Nanobody mutations against a YchJ-like domain

The binder covers a largely hydrophobic patch of strands and adjoining loops on a YchJ-like middle NTF2-like domain-containing protein from a Gammaproteobacteria bacterium. All structures and binding changes here come from computation, not experiment.

Target: MVRQNEWQCPCESGLVYLACCGPLLSRTTHAETAEALMRSRYTAYVRNDLDYLQSTWHPEYRPEKLPDIDNQKWLGLKIRRVEGGDKGSLEGIVEFVARFKSGSMRSRLHEISRFVWESDRWYYTTGEFVE

Starting nanobody: QVQLVETGGGLVQPGGSLRLSCTASGFNLFFFRTTWYRQAPGKQRELVAVIRPLAGGTNYTDSVRGRFTISRDNTKNMVYLQMNSLKPEDTAVYYCNVRGGDSWGQGTQVTVSS

The predicted pose of the binder on its target:
Amino acid sequence: MVRQNEWQCPCESGLVYLACCGPLLSRTTHAETAEALMRSRYTAYVRNDLDYLQSTWHPEYRPEKLPDIDNQKWLGLKIRRVEGGDKGSLEGIVEFVARFKSGSMRSRLHEISRFVWESDRWYYTTGEFVE
Amino acid sequence: QVQLVETGGGLVQPGGSLRLSCTASGFNLFFFRTTWYRQAPGKQRELVAVIRPLAGGTNYTDSVRGRFTISRDNTKNMVYLQMNSLKPEDTAVYYCNVRGGDSWGQGTQVTVSS
């Protein structure tokens, strides 16, 4: 079945996938900003791309193994705030809300996420969760 | 359909160790804040340890810091509480819970006695 919104990037940037997260997930290029990395990681969750999630997670923070996430349905992403993380910066913060359904449970991730520029690319590290 | 089950409690001597397990069915713990609580006889239920979603940042109440470790096995969808250097004051029924309050288990008894 072809989804009606597969043209639009799942990260809700307003761009089509191939002009937004597509090149990042394909590893054709790397995210130039913390926000771009954050959006691509959301899209990776949507597409169940565990390798991309692992490779963009800073080694010191990365979970040893990721779960199977095929019982997740992602319902949307909203960026609340971005601090730093521009091209050329060493650190960035992205606050976001991502809504999801896990089995029968609806919930959301509201995180103030931290990113670092290291070894010529951006990595997600960790963040603070807002209740 | 959402259920949490605690296991691993028992009787142990002071200085001993136990590992508690929290198992969920119907949802993925990776995406939820999971908290261990305990309730000793005659006392209110108190927070013991927290593991956050995703990267799994942790926090502990002061009385257990350095002795207890909360962790998550993402492939088994389980959260653990490793309890070392147990003291009589750790005696309680231990519960795991996820954010939202609707996913309570029945608890598991830990008794630390010489």
């Amino acid at each position: 079945m072809v989804r009606q919104n597969e043209w639009q990037c799942p990260c809700e940037s307003g761009l089509v996938y191939l002009a937004c997260c597509g090149p990042l997930l394909s590893r054709t290029t790397h995210a130039e900003t913390a926000e771009a990395l954050m959006r691509s990681r959301y899209t990776a969750y949507v597409r169940n791309d565990l390798d991309y999630l692992q490779s963009t997670w800073h080694p010191e923070y990365r979970p040893e193994k990721l779960p199977d996430i095929d019982n997740q349905k992602w319902l949307g992403l909203k960026i609340r705030r971005v601090e730093g993380g521009d091209k050329g910066s060493l650190e960035g913060i992205v606050e976001f809300v991502a809504r999801f359904k896990s089995g029968s449970m609806r919930s959301r991730l509201h995180e103030i996420s931290r990113f670092v520029w290291e070894s010529d690319r951006w990595y997600y590290t960790t963040g603070e969760f807002v209740e | 359909q959402v259920q949490l089950v605690e296991t691993g409690g028992g009787l142990v001597q002071p200085g001993g160790s136990l590992r508690l397990s929290c198992t969920a069915s119907g949802f993925n713990l990776f995406f939820f804040r999971t908290t261990w609580y305990r309730q000793a006889p005659g006392k209110q239920r108190e927070l013991v340890a927290v593991i956050r979603p995703l990267a799994g940042g942790t926090n502990y109440t002061d009385s257990v810091r350095g002795r207890f470790t909360i962790s998550r096995d993402n492939t088994k969808n389980m959260v653990y509480l490793q309890m070392n250097s147990l003291k009589p004051e750790d005696t309680a029924v231990y519960y795991c819970n996820v954010r939202g309050g609707d996913s309570w288990g029945q608890g598991t008894q830990v008794t630390v006695s010489s």

Numbering is sequential along each chain rather than following an antibody scheme. Mutations are always in the binder, and each mutant is built on and compared with the reference, the best design so far.

Q: What does p.Phe27Leu + p.Phe31Tyr do? In CDR1, Phe27 touches target Ser102 and Met105, and Phe31 sits among target Tyr45, Ile69, Gln72, Trp74 and Phe100.

A: The mutant ranks far worse and has no reliable pose. A hydroxyl may suit that greasy pocket poorly, but either mutation could be responsible.

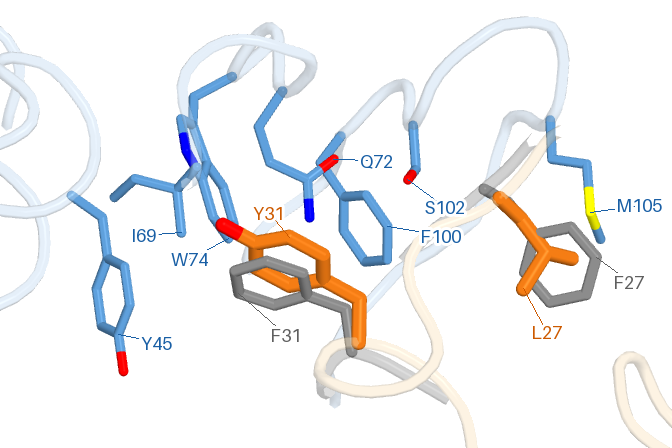
Mutations p.Phe27Leu + p.Phe31Tyr overlaid on the earlier pose near target Trp74, Phe100 and Met105, with old side chains gray, new ones orange and target residues blue. These views use one predicted model apiece and draw its polar contacts as dashes; only those that persist from model to model count as bonds in the text.

Q: CDR2's Pro53 rests on target Leu109 and Phe129. How does p.Pro53Phe fare?

A: Predicted binding is greatly reduced, and the pose is uncertain. The loop may need proline's compact, rigid ring.

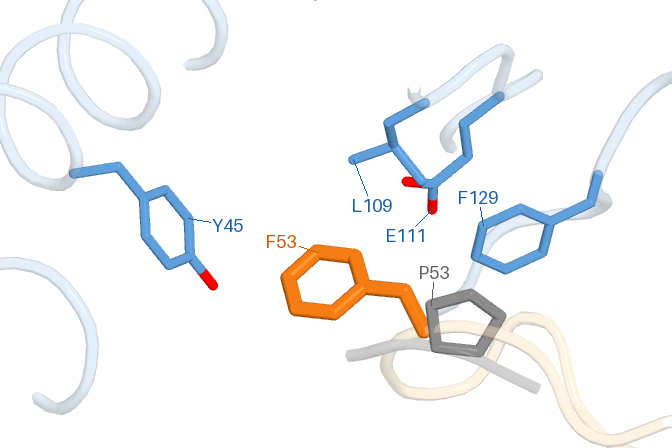
Mutation p.Pro53Phe with target Leu109 and Phe129.

Q: What about p.Gly26Gln + p.Arg52Gln? Gly26 grazes the target's Ser102 to Ser104 loop, and CDR2's Arg52 lies against target Phe129.

A: This ranks better and becomes the reference. Gln26 remains peripheral, Gln52 keeps the Phe129 contact, and binder Arg99 nears the like-charged target Arg108. These contacts do not explain the gain.

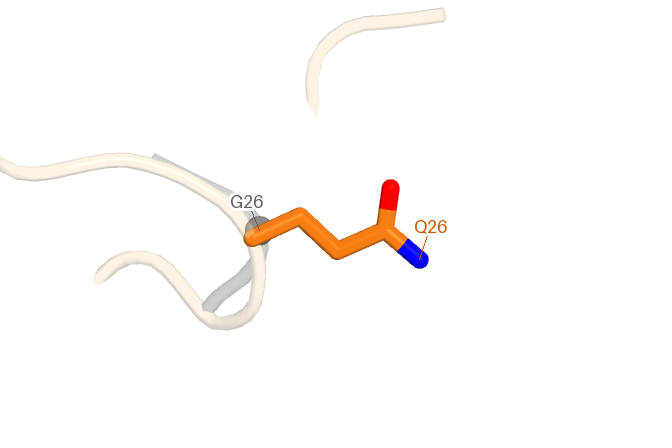
Mutation p.Gly26Gln, with no target residue near enough to draw.

Q: In CDR3, Gly100 and Gly101 only brush target Met105. What follows from p.Gly100Phe + p.Gly101Asn?

A: Predicted binding is essentially unchanged, so the reference stays. Binder Phe100 reaches target Arg108 and Asn101 meets Met105, so added contact alone seems insufficient.

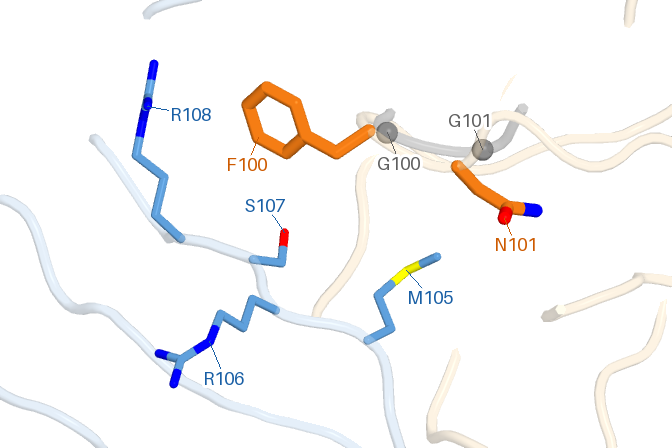
Mutations p.Gly100Phe + p.Gly101Asn with target Met105 and Arg108.

Q: Ala55 in CDR2 touches target Trp57. What is the effect of p.Ala55Leu?

A: It is predicted to be very damaging. Leu55 meets target Pro63 instead, and although binder Leu54 gains target Leu109, framework Asn74 loses its hydrogen bond to the target's Lys65 backbone. The extra bulk probably shifts the binder.

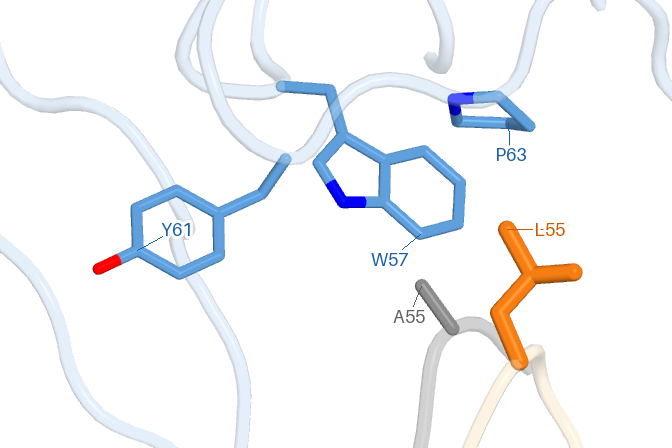
Mutation p.Ala55Leu with target Trp57 and Pro63.

Q: How does p.Phe27Ile + p.Phe30Tyr compare? Phe27 contacts target Ser102, while Phe30 lies across target Trp57, Leu66 and Pro67.

A: It ranks worse. Ile27 keeps Ser102, but Tyr30 retains only Pro67, and binder Asn74 again loses its hydrogen bond. The hydroxyl may disturb nonpolar packing, though neither mutation is tested alone.

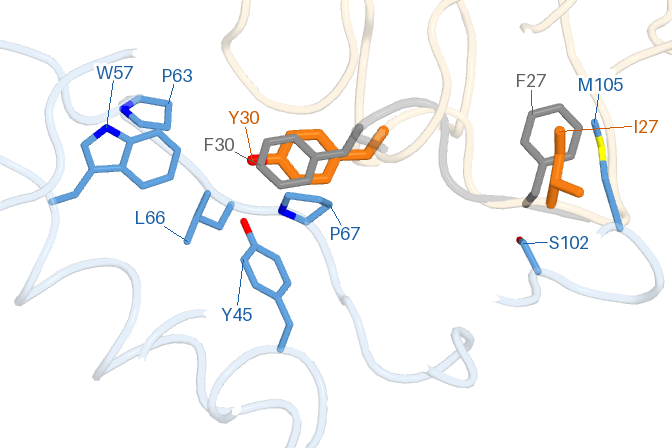
Mutations p.Phe27Ile + p.Phe30Tyr with target Trp57, Leu66, Pro67 and Ser102.

Q: With Phe30 on that same patch and Gln52 on target Phe129, what does p.Phe30Arg + p.Gln52Gly do?

A: Predicted affinity is much lower, with no dependable pose. Putting charge on a hydrophobic patch and removing a packing side chain could both contribute.

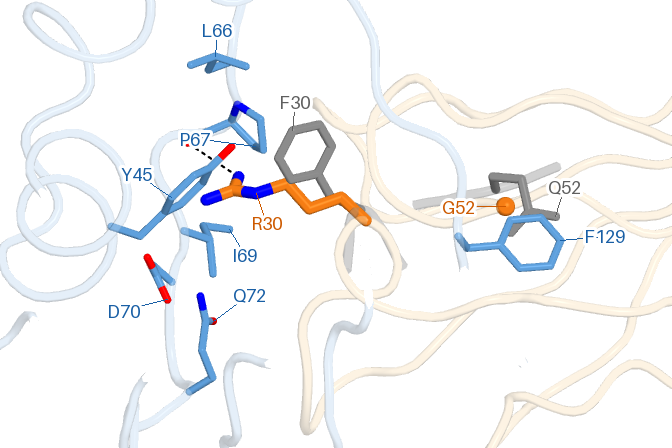
Mutations p.Phe30Arg + p.Gln52Gly with target Leu66, Pro67 and Phe129.

Q: What happens when p.Pro53Val replaces the proline on target Leu109 and Phe129?

A: The change is expected to hurt. Val53 keeps both partners, which suggests that proline supplies backbone shape as well as nonpolar contact.

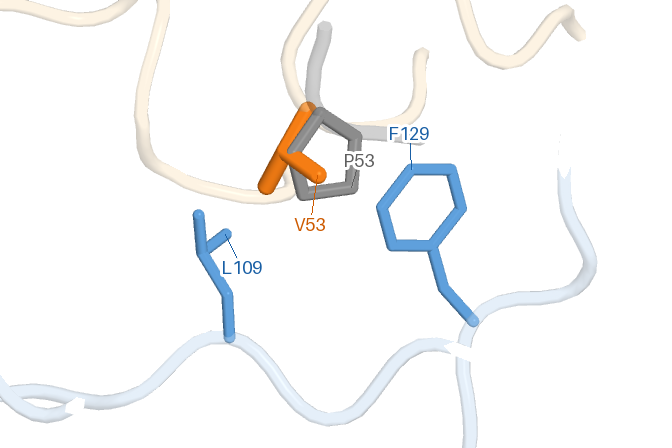
Mutation p.Pro53Val with target Leu109 and Phe129.

Q: CDR1's Phe32 nestles among target Phe100, Ser102, Met105 and Ser107, and Ala55 touches target Trp57. How does p.Phe32Lys + p.Ala55Phe fare?

A: It ranks far worse, and its placement is unreliable. Lysine may be costly to bury, and phenylalanine may crowd position 55 as leucine seemed to.

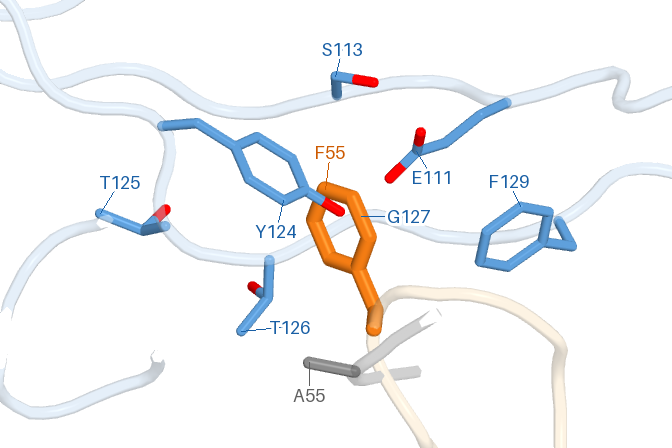
Mutation p.Ala55Phe overlaid on the earlier pose near target Tyr124, Thr126 and Phe129.

Q: What about p.Val98Ile + p.Gly101Asn, at CDR3 positions that skim target Met105?

A: The pair is predicted to be tolerated, without gain, and is not kept. Ile98 still only skims Met105 and Asn101 finds no lasting partner, so both probably contribute little.

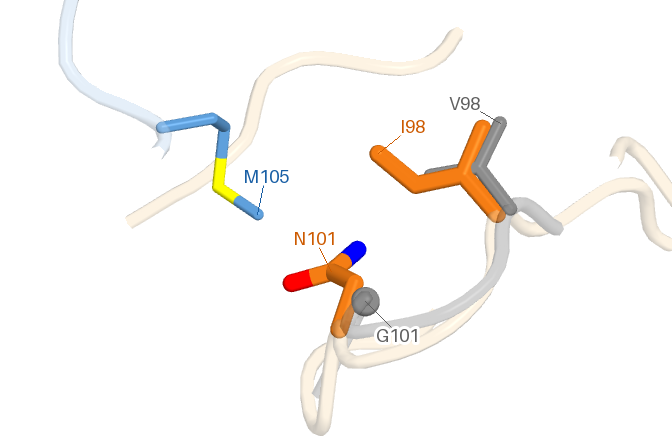
Mutations p.Val98Ile + p.Gly101Asn with target Met105.

Q: Asn28 in CDR1 hydrogen-bonds to the backbone of target Asp68. What does p.Asn28Ile do?

A: Predicted binding is improved, making this the reference. Ile28 lies against target Pro67 and Ile69, and its backbone hydrogen-bonds to target Ser102. Binder Phe30 picks up target Pro63, and binder Arg99 leaves target Arg108 for Met105. Nonpolar packing apparently outweighs the lost bond.

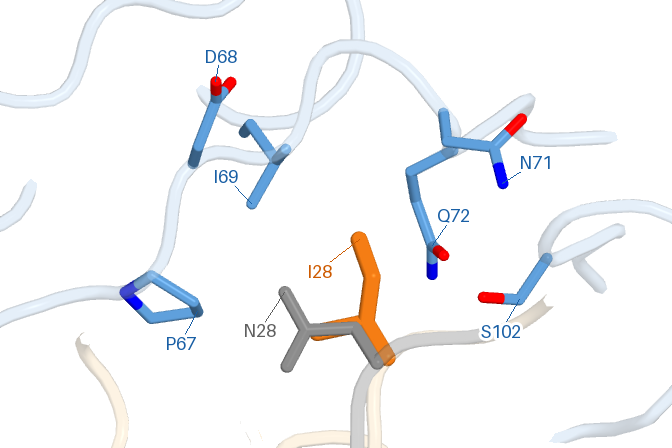
Mutation p.Asn28Ile with target Pro67, Asp68, Ile69 and Ser102.

Q: Gly100 and Gly101 now have no consistent target partner. How does p.Gly100Glu + p.Gly101Leu compare?

A: Predicted affinity is higher, and the pair is carried forward. Both residues contact target Met105, which binder Arg99 vacates, and Glu100 also hydrogen-bonds to target Ser107. Hydrophobic cover plus a polar bond may anchor CDR3, though the credit cannot be divided.

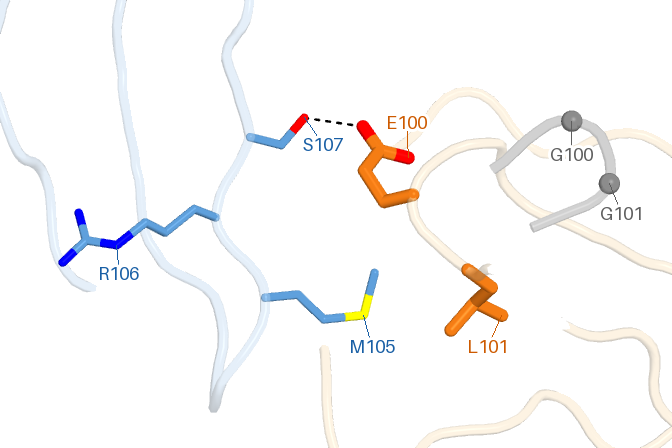
Mutations p.Gly100Glu + p.Gly101Leu, with the old binder overlaid on the new pose, near target Met105 and Ser107.

Q: Given those contacts with target Met105 and Ser107, what follows from p.Glu100Gly + p.Leu101Pro?

A: The mutant ranks worse. Pro101 still touches Met105, but Gly100 merely brushes Ser107. Losing glutamate's contacts is a plausible cause, although proline could also strain the loop.

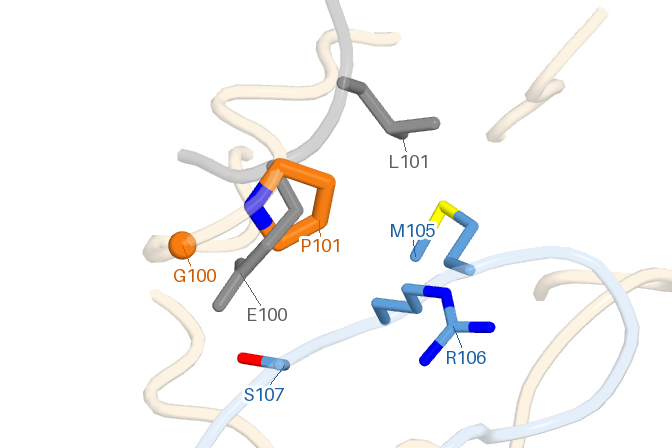
Mutations p.Glu100Gly + p.Leu101Pro with target Met105 and Ser107.

Q: Gln52 rests on target Phe129. What is the effect of restoring the starting residue with p.Gln52Arg?

A: It is expected to hurt badly. Arg52 keeps Phe129, but binder Leu54 loses it, and binder Ile28 loses target Ile69. The longer, charged side chain may unsettle the fit, suggesting that Gln52 contributed to the earlier gain.

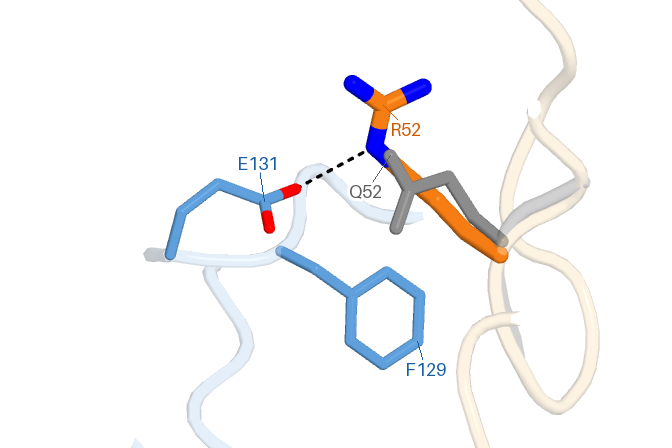
Mutation p.Gln52Arg with target Phe129 and Glu131.

Q: How does p.Phe32Thr fare, replacing the ring among target Phe100, Ser102, Met105 and Ser107?

A: Predicted binding is sharply reduced. Thr32 hardly reaches the pocket, and CDR1 rearranges: binder Phe27 moves toward target Pro67, and Ile28 toward target Met105. The large ring probably holds this loop in place.

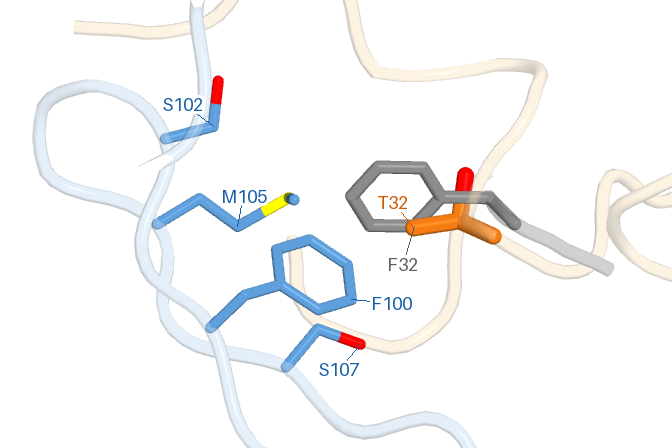
Mutation p.Phe32Thr with target Phe100, Ser102, Met105 and Ser107.

Q: What does p.Pro53Tyr do where proline meets target Leu109 and Phe129?

A: It ranks far worse. Tyr53 keeps both contacts and hydrogen-bonds to the target's His110 backbone, but binder Leu54 loses Phe129. Every replacement tried has hurt, the aromatic ones most, implying that both rigidity and size matter.

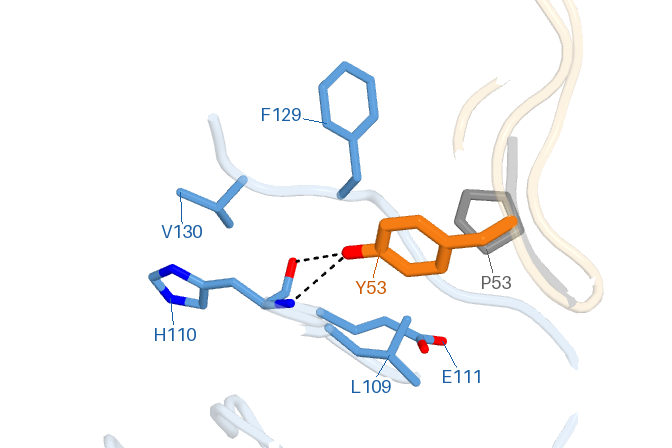
Mutation p.Pro53Tyr with target Leu109, His110 and Phe129.

Q: Phe27 covers target Ser102 and Met105, and Ala55 touches target Trp57. How does p.Phe27His + p.Ala55Leu compare?

A: The pair is predicted to be highly damaging, and no trustworthy pose emerges. Leu55 was already very costly alone, so histidine's effect is unclear.

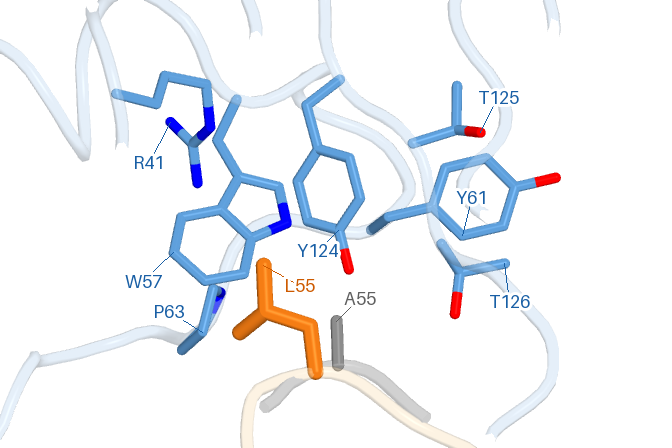
Mutation p.Ala55Leu overlaid on the earlier pose near target Trp57, Tyr61 and Pro63.

Q: What about p.Phe31Arg + p.Phe32Val, which replaces the rings in the target's Tyr45/Trp74 and Phe100/Met105 pockets?

A: Predicted affinity is far lower, and the pose is doubtful. Arginine likely suits a nonpolar pocket poorly, and valine may be too small, as threonine appeared to be.

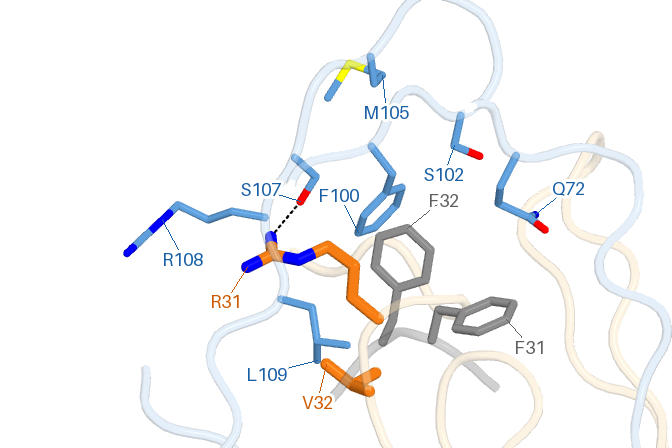
Mutations p.Phe31Arg + p.Phe32Val with target Gln72, Phe100 and Met105.

The best design carries p.Gly26Gln + p.Asn28Ile + p.Arg52Gln + p.Gly100Glu + p.Gly101Leu. It ranks far better than the start, with a confidently predicted interface.

Final nanobody: QVQLVETGGGLVQPGGSLRLSCTASQFILFFFRTTWYRQAPGKQRELVAVIQPLAGGTNYTDSVRGRFTISRDNTKNMVYLQMNSLKPEDTAVYYCNVRELDSWGQGTQVTVSS

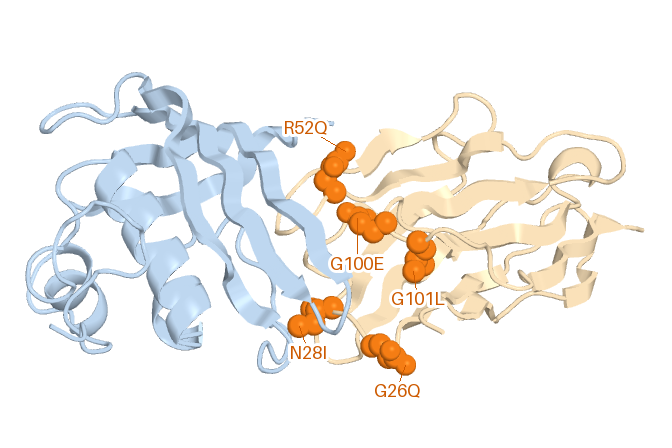
The final complex, with the target pale blue, the binder pale orange and side chains that differ from the start as orange spheres.

Against this target, the predictions favor a hydrophobic CDR1: phenylalanine at binder positions 27, 30, 31 and 32, and isoleucine at 28 against target Pro67 and Ile69. The evidence is most direct for 28 and 32, since the others were changed only in pairs. In CDR2, they favor glutamine over arginine at 52, proline at 53 on target Leu109 and Phe129, and a small alanine at 55 beside target Trp57. In CDR3, they favor Glu100 together with Leu101, engaging target Ser107 and Met105.

They argue against bulk at binder positions 53 and 55, shrinking Phe32, and probably placing charge or hydroxyl groups in CDR1's nonpolar contacts. An added contact seems worthwhile only when the surrounding packing survives.